Engineer: The target is a Chloroflexota protein containing a Flp pilus assembly RcpC/CpaB domain. Its site comprises beta strands and surrounding loops, and the binder is a 68-residue minibinder.

Target: MDIFSQDPNDVRLRPEEVRLREVQAMPLLDGNRVKVLVELTPFIKRPNLEITITTASGKEVAHASILETMLRKVEVILHMRGTEPGSEYTLESTVYYQSLPEPSDNPMDLTLPDPMIVDRQKVIFLLPPSET

Starting binder: GVTVLSAEYLPSGEVQFELRYYDEDDGEYFIDILIVPEEYAKDVLRKRSIPSDRKGFIAFFAAAAAQQ

In silico complex, binder last:
């Protein structure tokens, strides 16, 4: 037995193999914020996460970006706008990797290649009803 | 325009920004959350130049990573 037994669930994966293991949305009692939990498979290269919350009609009401995440278990609180108590919302989490842009003298004028999206999950949740 | 409302150092070695964007289509402000490694956050703070939209912000960090 070598000194470091490796748990198969801890094997770090190549970018194309990285997946979302869990995505949860937990509305806070204030009716305007949602705690989001995202768990990824272990990774060799740190991925990017894009998190959005949309209404049933598809209007974006919350957004977060986590770039080159240091953790595979991510917790973030999102601020929702224009919320309706008791209404249904969709949380979408996307895992992607970004290729480097072409060199440019002006860093504000860069054009990015299309991202490599490796996983995406949607979760439906309800906001709590108003207490009044 | 974009305004940095707050920047918080996380125990993970990342920095969390709260960014306020003005959405001209909706005529409203909204708050985005952006979390990046500390080394990239220093470039944003030192340059005092923040792109006006999300796509530009991600491009800014990708360019900074390429130059390291």
């Amino acid at each position: 037995m070598d000194i470091f037994s490796q748990d198969p669930n801890d094997v770090r994966l190549r970018p194309e193999e990285v997946r979302l293991r869990e995505v949860q949305a937990m509305p806070l009692l204030d009716g305007n914020r949602v705690k989001v939990l995202v768990e990824l498979t272990p990774f060799i290269k740190r991925p990017n996460l894009e998190i959005t919350i949309t209404t049933a009609s598809g209007k974006e009401v919350a957004h977060a970006s986590i770039l080159e995440t240091m953790l595979r278990k991510v917790e973030v609180i999102l601020h929702m706008r224009g919320t309706e108590p008791g209404s249904e919302y969709t949380l979408e989490s996307t895992v992607y990797y970004q290729s480097l842009p072409e060199p440019s003298d002006n860093p504000m004028d860069l054009t990015l290649p299309d991202p490599m999206i490796v996983d995406r999950q949607k979760v439906i949740f309800l906001l709590p009803p108003s207490e009044t | 325009g974009v305004t940095v409302l707050s920047a918080e150092y996380l125990p993970s070695g990342e920095v969390q920004f709260e960014l306020r964007y003005y959405d001209e289509d909706d005529g409203e402000y909204f708050i985005d959350i952006l979390i990046v490694p500390e080394e990239y956050a220093k470039d944003v703070l030192r340059k005092r130049s923040i792109p006006s939209d999300r796509k530009g912000f991600i491009a800014f960090f990708a360019a900074a990573a390429a130059q390291q």

Analyst: Every structure and outcome here is computed, with nothing measured. Binder I33 and I35, in strand 3, form backbone hydrogen bonds with target H63, S65 and L67, while binder helix 2 meets the loops. Each variant is compared with the parent, the best design so far.

Engineer: Binder F30 rests on target R81, and P37 on target E68. What does F30D/P37N do?

Analyst: It is predicted to be damaging. Both contacts disappear, as do the salt bridges from binder D23 and D26 to target R81. The ring may help position that arginine.

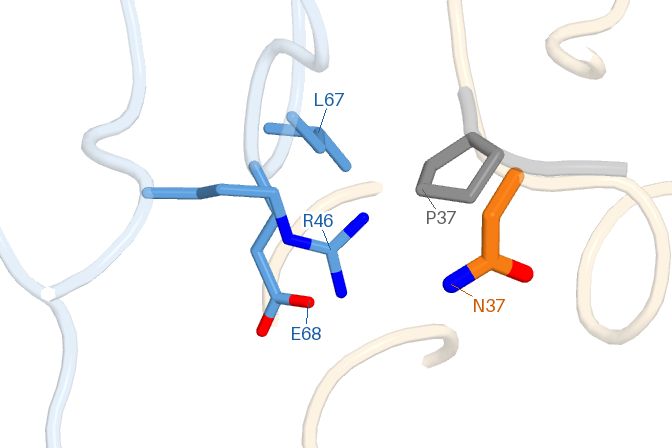
P37N near target R46, L67 and E68, with the old side chain gray, the new orange and target residues blue. Only one of the repeated predictions is pictured each time, with dashes for its possible hydrogen bonds; the text follows the consensus of the predictions, so the two can differ.

Engineer: And D32W/A59P/A65R? D32 hydrogen-bonds to target H63, A59 contacts target L112, and A65 grazes target E68.

Analyst: The prediction is severely damaging, and the binder cannot be placed reliably. Proline may disrupt helix 2, or tryptophan may crowd the paired strands.

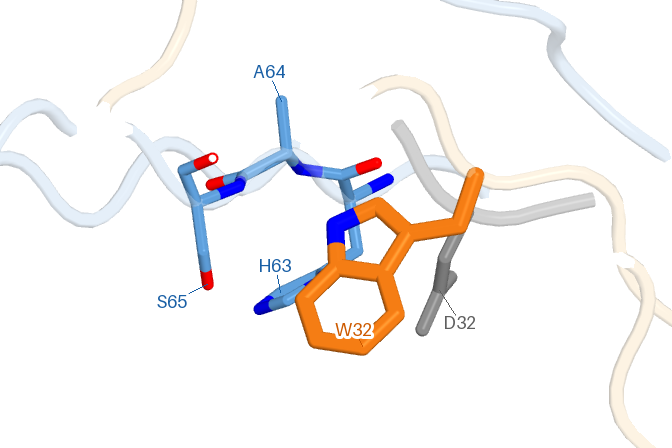
D32W overlaid on the parent's pose, near target H63, A64 and S65.

Engineer: What about E18R/D23A/F61Y? E18 brushes target H79, D23 pairs with target R81, and F61 lies against target L67.

Analyst: That is predicted to be damaging. Y61 keeps its contact, but R18 and A23 have no stable partner. Removing acids near target R81 plausibly weakens charge complementarity.

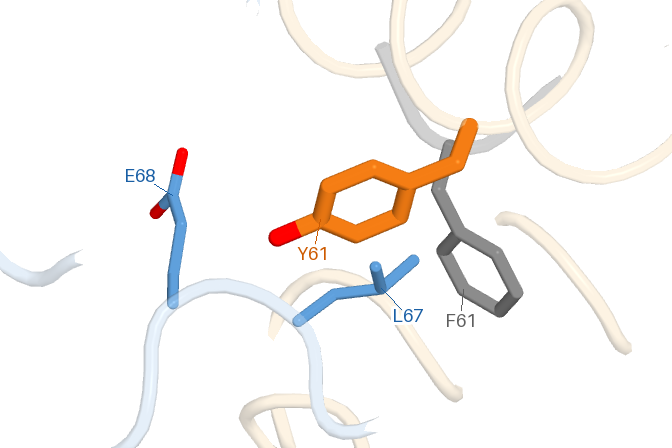
F61Y beside target L67 and E68.

Engineer: In F30Y/I33V/R54L, F30 starts against target R81, I33 against target A64 and V76, and R54 bonded to target E60 and H63. The result?

Analyst: It is predicted to be tolerated, and the parent stays. V33 preserves the strand pairing, while L54 disengages and target R81 loses its salt bridges. New hydrogen bonds, from Y30 to target R81 and binder E18 to target H79, may compensate.

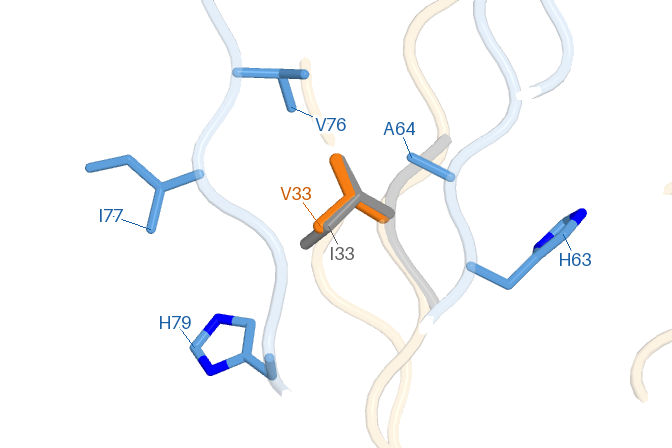
I33V among target H63, A64, V76 and H79.

Engineer: How about D32N/V36F/Y40N? D32 and Y40 hydrogen-bond to target H63 and E68 respectively, and V36 touches target L67.

Analyst: This is also predicted to be tolerated, without displacing the parent. N32 keeps only packing, F36 makes marginal contact, and N40 retains the hydrogen bond, suggesting that position needs no ring.

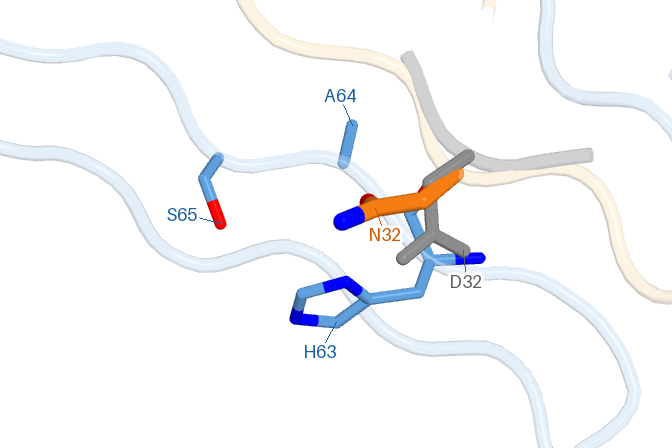
D32N beside target H63, A64 and S65.

Engineer: On helix 2, A62 touches target L112 and A66 touches target L100. What follows from A62R/A66R?

Analyst: The pair is predicted to be advantageous and gives the new parent. R62 forms a salt bridge with target E68, hydrogen-bonds to the target's Q98 backbone and contacts its P101 and L112. R66 lies along target L100 through P103, bonding to the P101 backbone. Arginine's length and hydrogen-bonding tip probably engage loop atoms beyond alanine's reach.

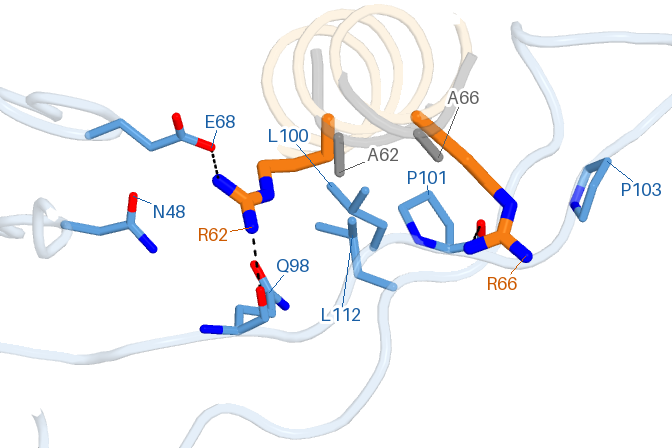
A62R/A66R with target E68, Q98, L100, P101, P103 and L112.

Engineer: Now binder D26 contacts target K59 and pairs with its R81, while F30 covers target E60 through H63 and R81. What of D26L/F30V?

Analyst: It is predicted to be damaging. L26 only skims the target, V30 retains just target R81, and binder D23 loses its salt bridge. Both lost charge and lost surface could contribute.

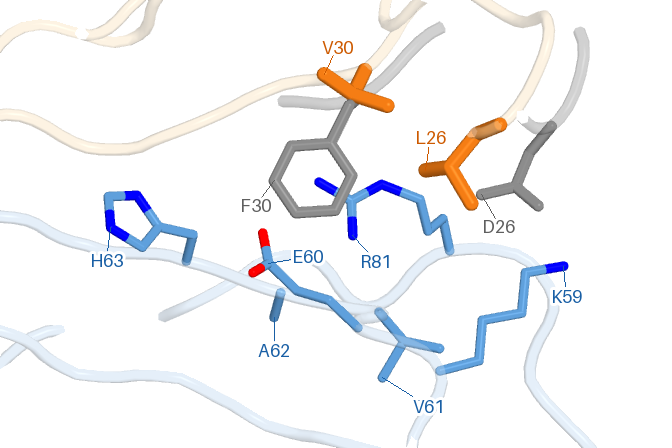
D26L/F30V near target K59 through H63 and R81.

Engineer: And D26Q/Y29W/R66K? D26 pairs with target R81, Y29 grazes it, and R66 follows the target loop around P101.

Analyst: The predicted effect is damaging. Q26 touches only target K59, W29 remains peripheral, and K66 has no lasting contact. Positive charge alone may be insufficient at binder position 66.

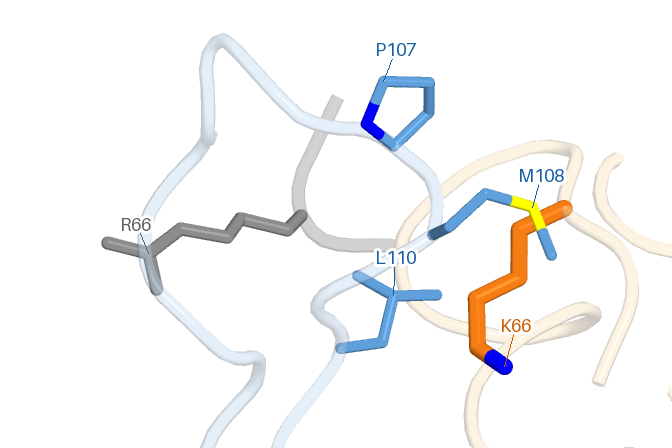
R66K, with the parent overlaid on the new pose, and target P107, M108 and L110.

Engineer: D26L/I58V changes that same acid and an isoleucine touching target L67 and L112. How does it fare?

Analyst: It is predicted to be damaging. Neither new residue holds a contact, and binder D23 again releases target R81. Disturbing the acidic patch is one possible cause.

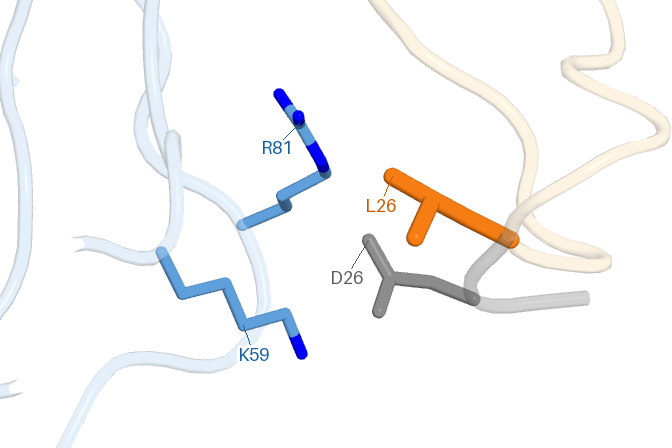
D26L near target K59 and R81.

Engineer: What about F30V/G56E/A63Q? F30 has its broad footprint, G56 has no regular partner, and A63 touches target L110.

Analyst: The combination is predicted to be damaging. E56 and Q63 both reach target L110, but V30 keeps only target R81. Losing the ring probably outweighs the added contact.

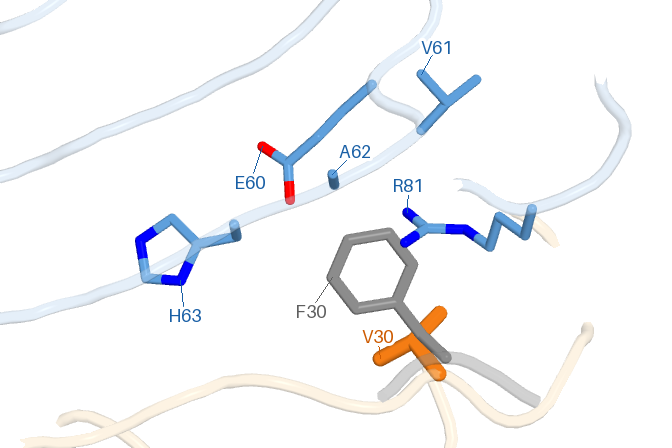
F30V facing target E60 through H63 and R81.

Engineer: Binder V36 touches target L67, and Y40 both leans on and hydrogen-bonds to target E68. What does V36A/Y40Q do?

Analyst: Predicted to be advantageous, this variant becomes the parent. Q40 keeps the hydrogen bond, A36 scarcely reaches target L67, and binder F61 settles against that leucine. Smaller side chains may let helix 2 fit more closely.

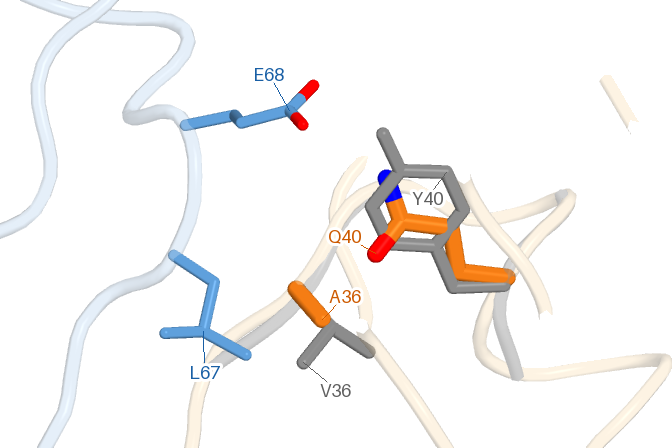
V36A/Y40Q beside target L67 and E68.

Engineer: And D23S/F30V/R62L? D23 and F30 engage target R81, while R62 links target E68 with the Q98 loop.

Analyst: That is predicted to be severely damaging. S23 loses its salt bridge, though V30 still touches target R81. L62 contacts target L67 and Q98 but cannot supply arginine's polar bonds. Weakening both ends of the interface may explain the large effect.

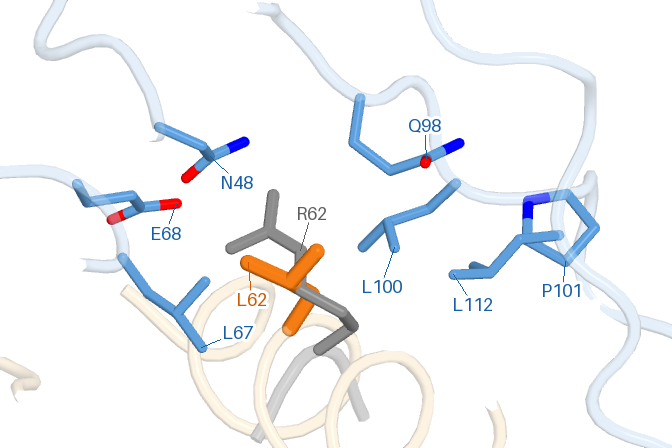
R62L among target L67, E68, Q98, P101 and L112.

Engineer: In this parent, D26 pairs with target R81, and A63 brushes target P101 and L110. What about D26L/A63Q?

Analyst: The prediction is damaging. L26 rests on target K59 and R81, and Q63 on target L110. Those basic neighbors probably suit aspartate better than leucine.

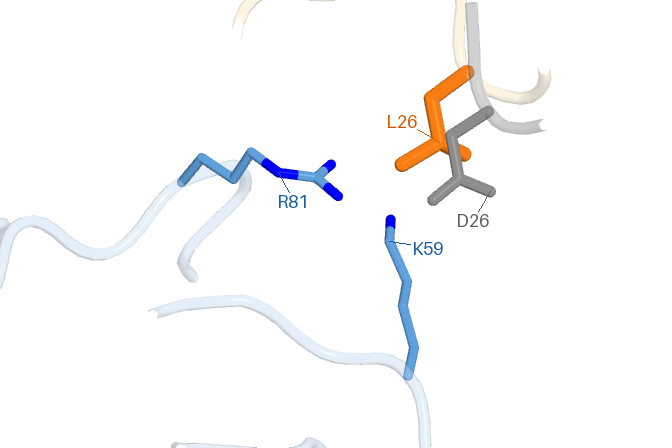
D26L beside target K59 and R81.

Engineer: How does I33Y/R62H fare? I33 sits against target A64, V76 and H79, and R62 bonds to target E68 and Q98.

Analyst: It is predicted to be severely damaging. Y33 keeps the backbone pairing but trades target V76 and H79 for L78. H62 touches target Q98 and L112 without the polar bonds. Tyrosine's bulk and histidine's shorter reach could both matter.

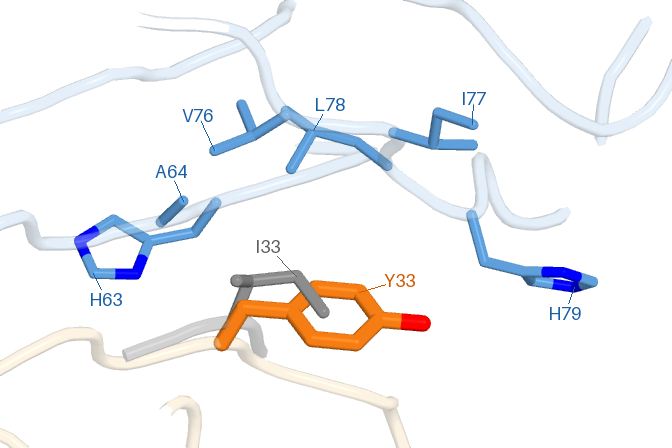
I33Y among target A64, V76, L78 and H79.

Engineer: What of S49N/F57M/I58V? S49 grazes target M108, F57 has no consistent contact, and I58 touches target L67.

Analyst: These replacements are predicted to be advantageous and carry forward. V58 now meets target L112, while N49 stays marginal and M57 unengaged. The contacts do not explain the gain.

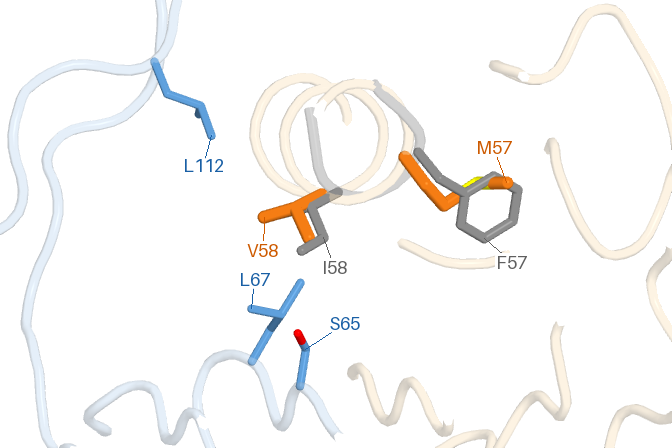
F57M/I58V with target S65, L67 and L112.

Engineer: And F30D/I33T/R62L? F30 contacts target R81, I33 target A64, V76 and H79, and R62 target E68 and the adjacent loop.

Analyst: Together they are predicted to be damaging. D30 hardly reaches target R81, T33 stays paired but shifts toward target L78, and L62 touches target E68 and Q98 without bonding. Any of these could contribute.

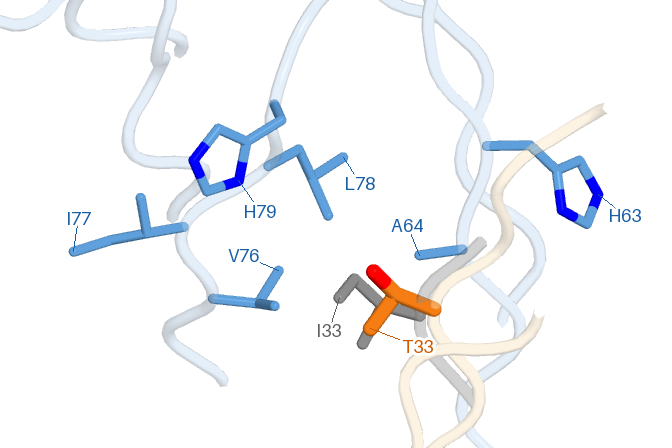
I33T among target A64, V76, L78 and H79.

Engineer: Binder Y9 has no stable target partner, and I31 touches target H79. What does Y9T/I31V do?

Analyst: It is predicted to be tolerated, so the parent stands. T9 remains unengaged and V31 keeps the contact, suggesting valine suffices. Binder D26 and E28 lose salt bridges to target R81 without evident cost.

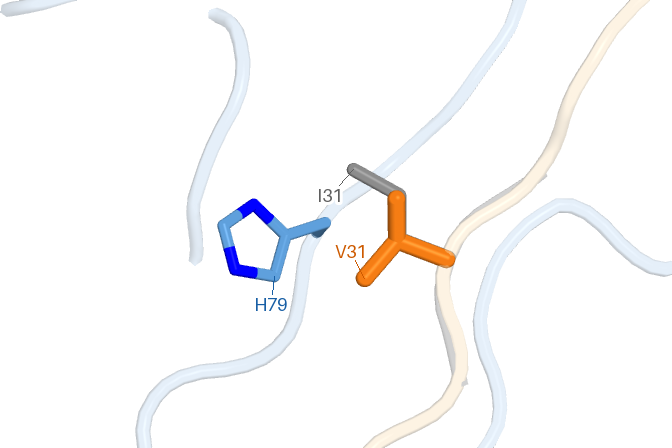
I31V beside target H79.

Engineer: Which design is best overall?

Analyst: The one carrying V36A/Y40Q/S49N/F57M/I58V/A62R/A66R, a set predicted to be strongly advantageous over the start, with a confidently modelled interface.

Its sequence: GVTVLSAEYLPSGEVQFELRYYDEDDGEYFIDILIAPEEQAKDVLRKRNIPSDRKGMVAFFRAAARQQ

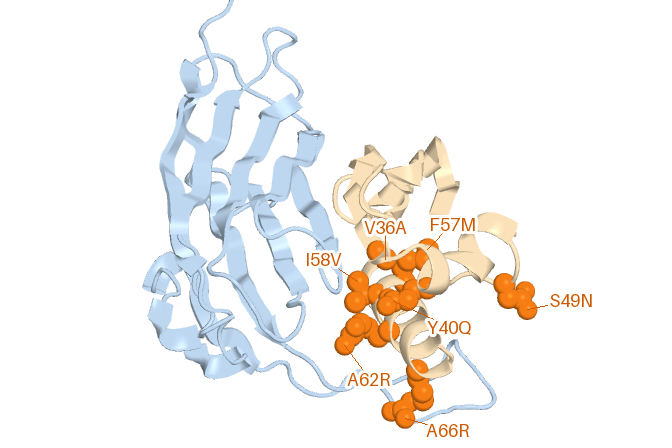
The final complex, with the target pale blue, the binder pale orange and replaced side chains as orange spheres.

Engineer: What does this target want from a binder?

Analyst: The predictions favor backbone pairing through binder I33 and I35, with a branched hydrophobic side chain at 33. On helix 2, they favor arginines at 62 and 66, introduced together, to reach target E68 and the Q98 to P103 loop. Near target R81, they favor an aromatic at binder position 30 and acids at 23 and 26, although individual salt bridges can lapse. A small residue at binder 36 works alongside a hydrogen-bond donor at 40.

They disfavor removing those acids, that ring or either arginine, and suggest caution with tyrosine at binder 33, tryptophan at 32 or proline within helix 2. Every variant combines replacements, so each single-position preference remains an inference.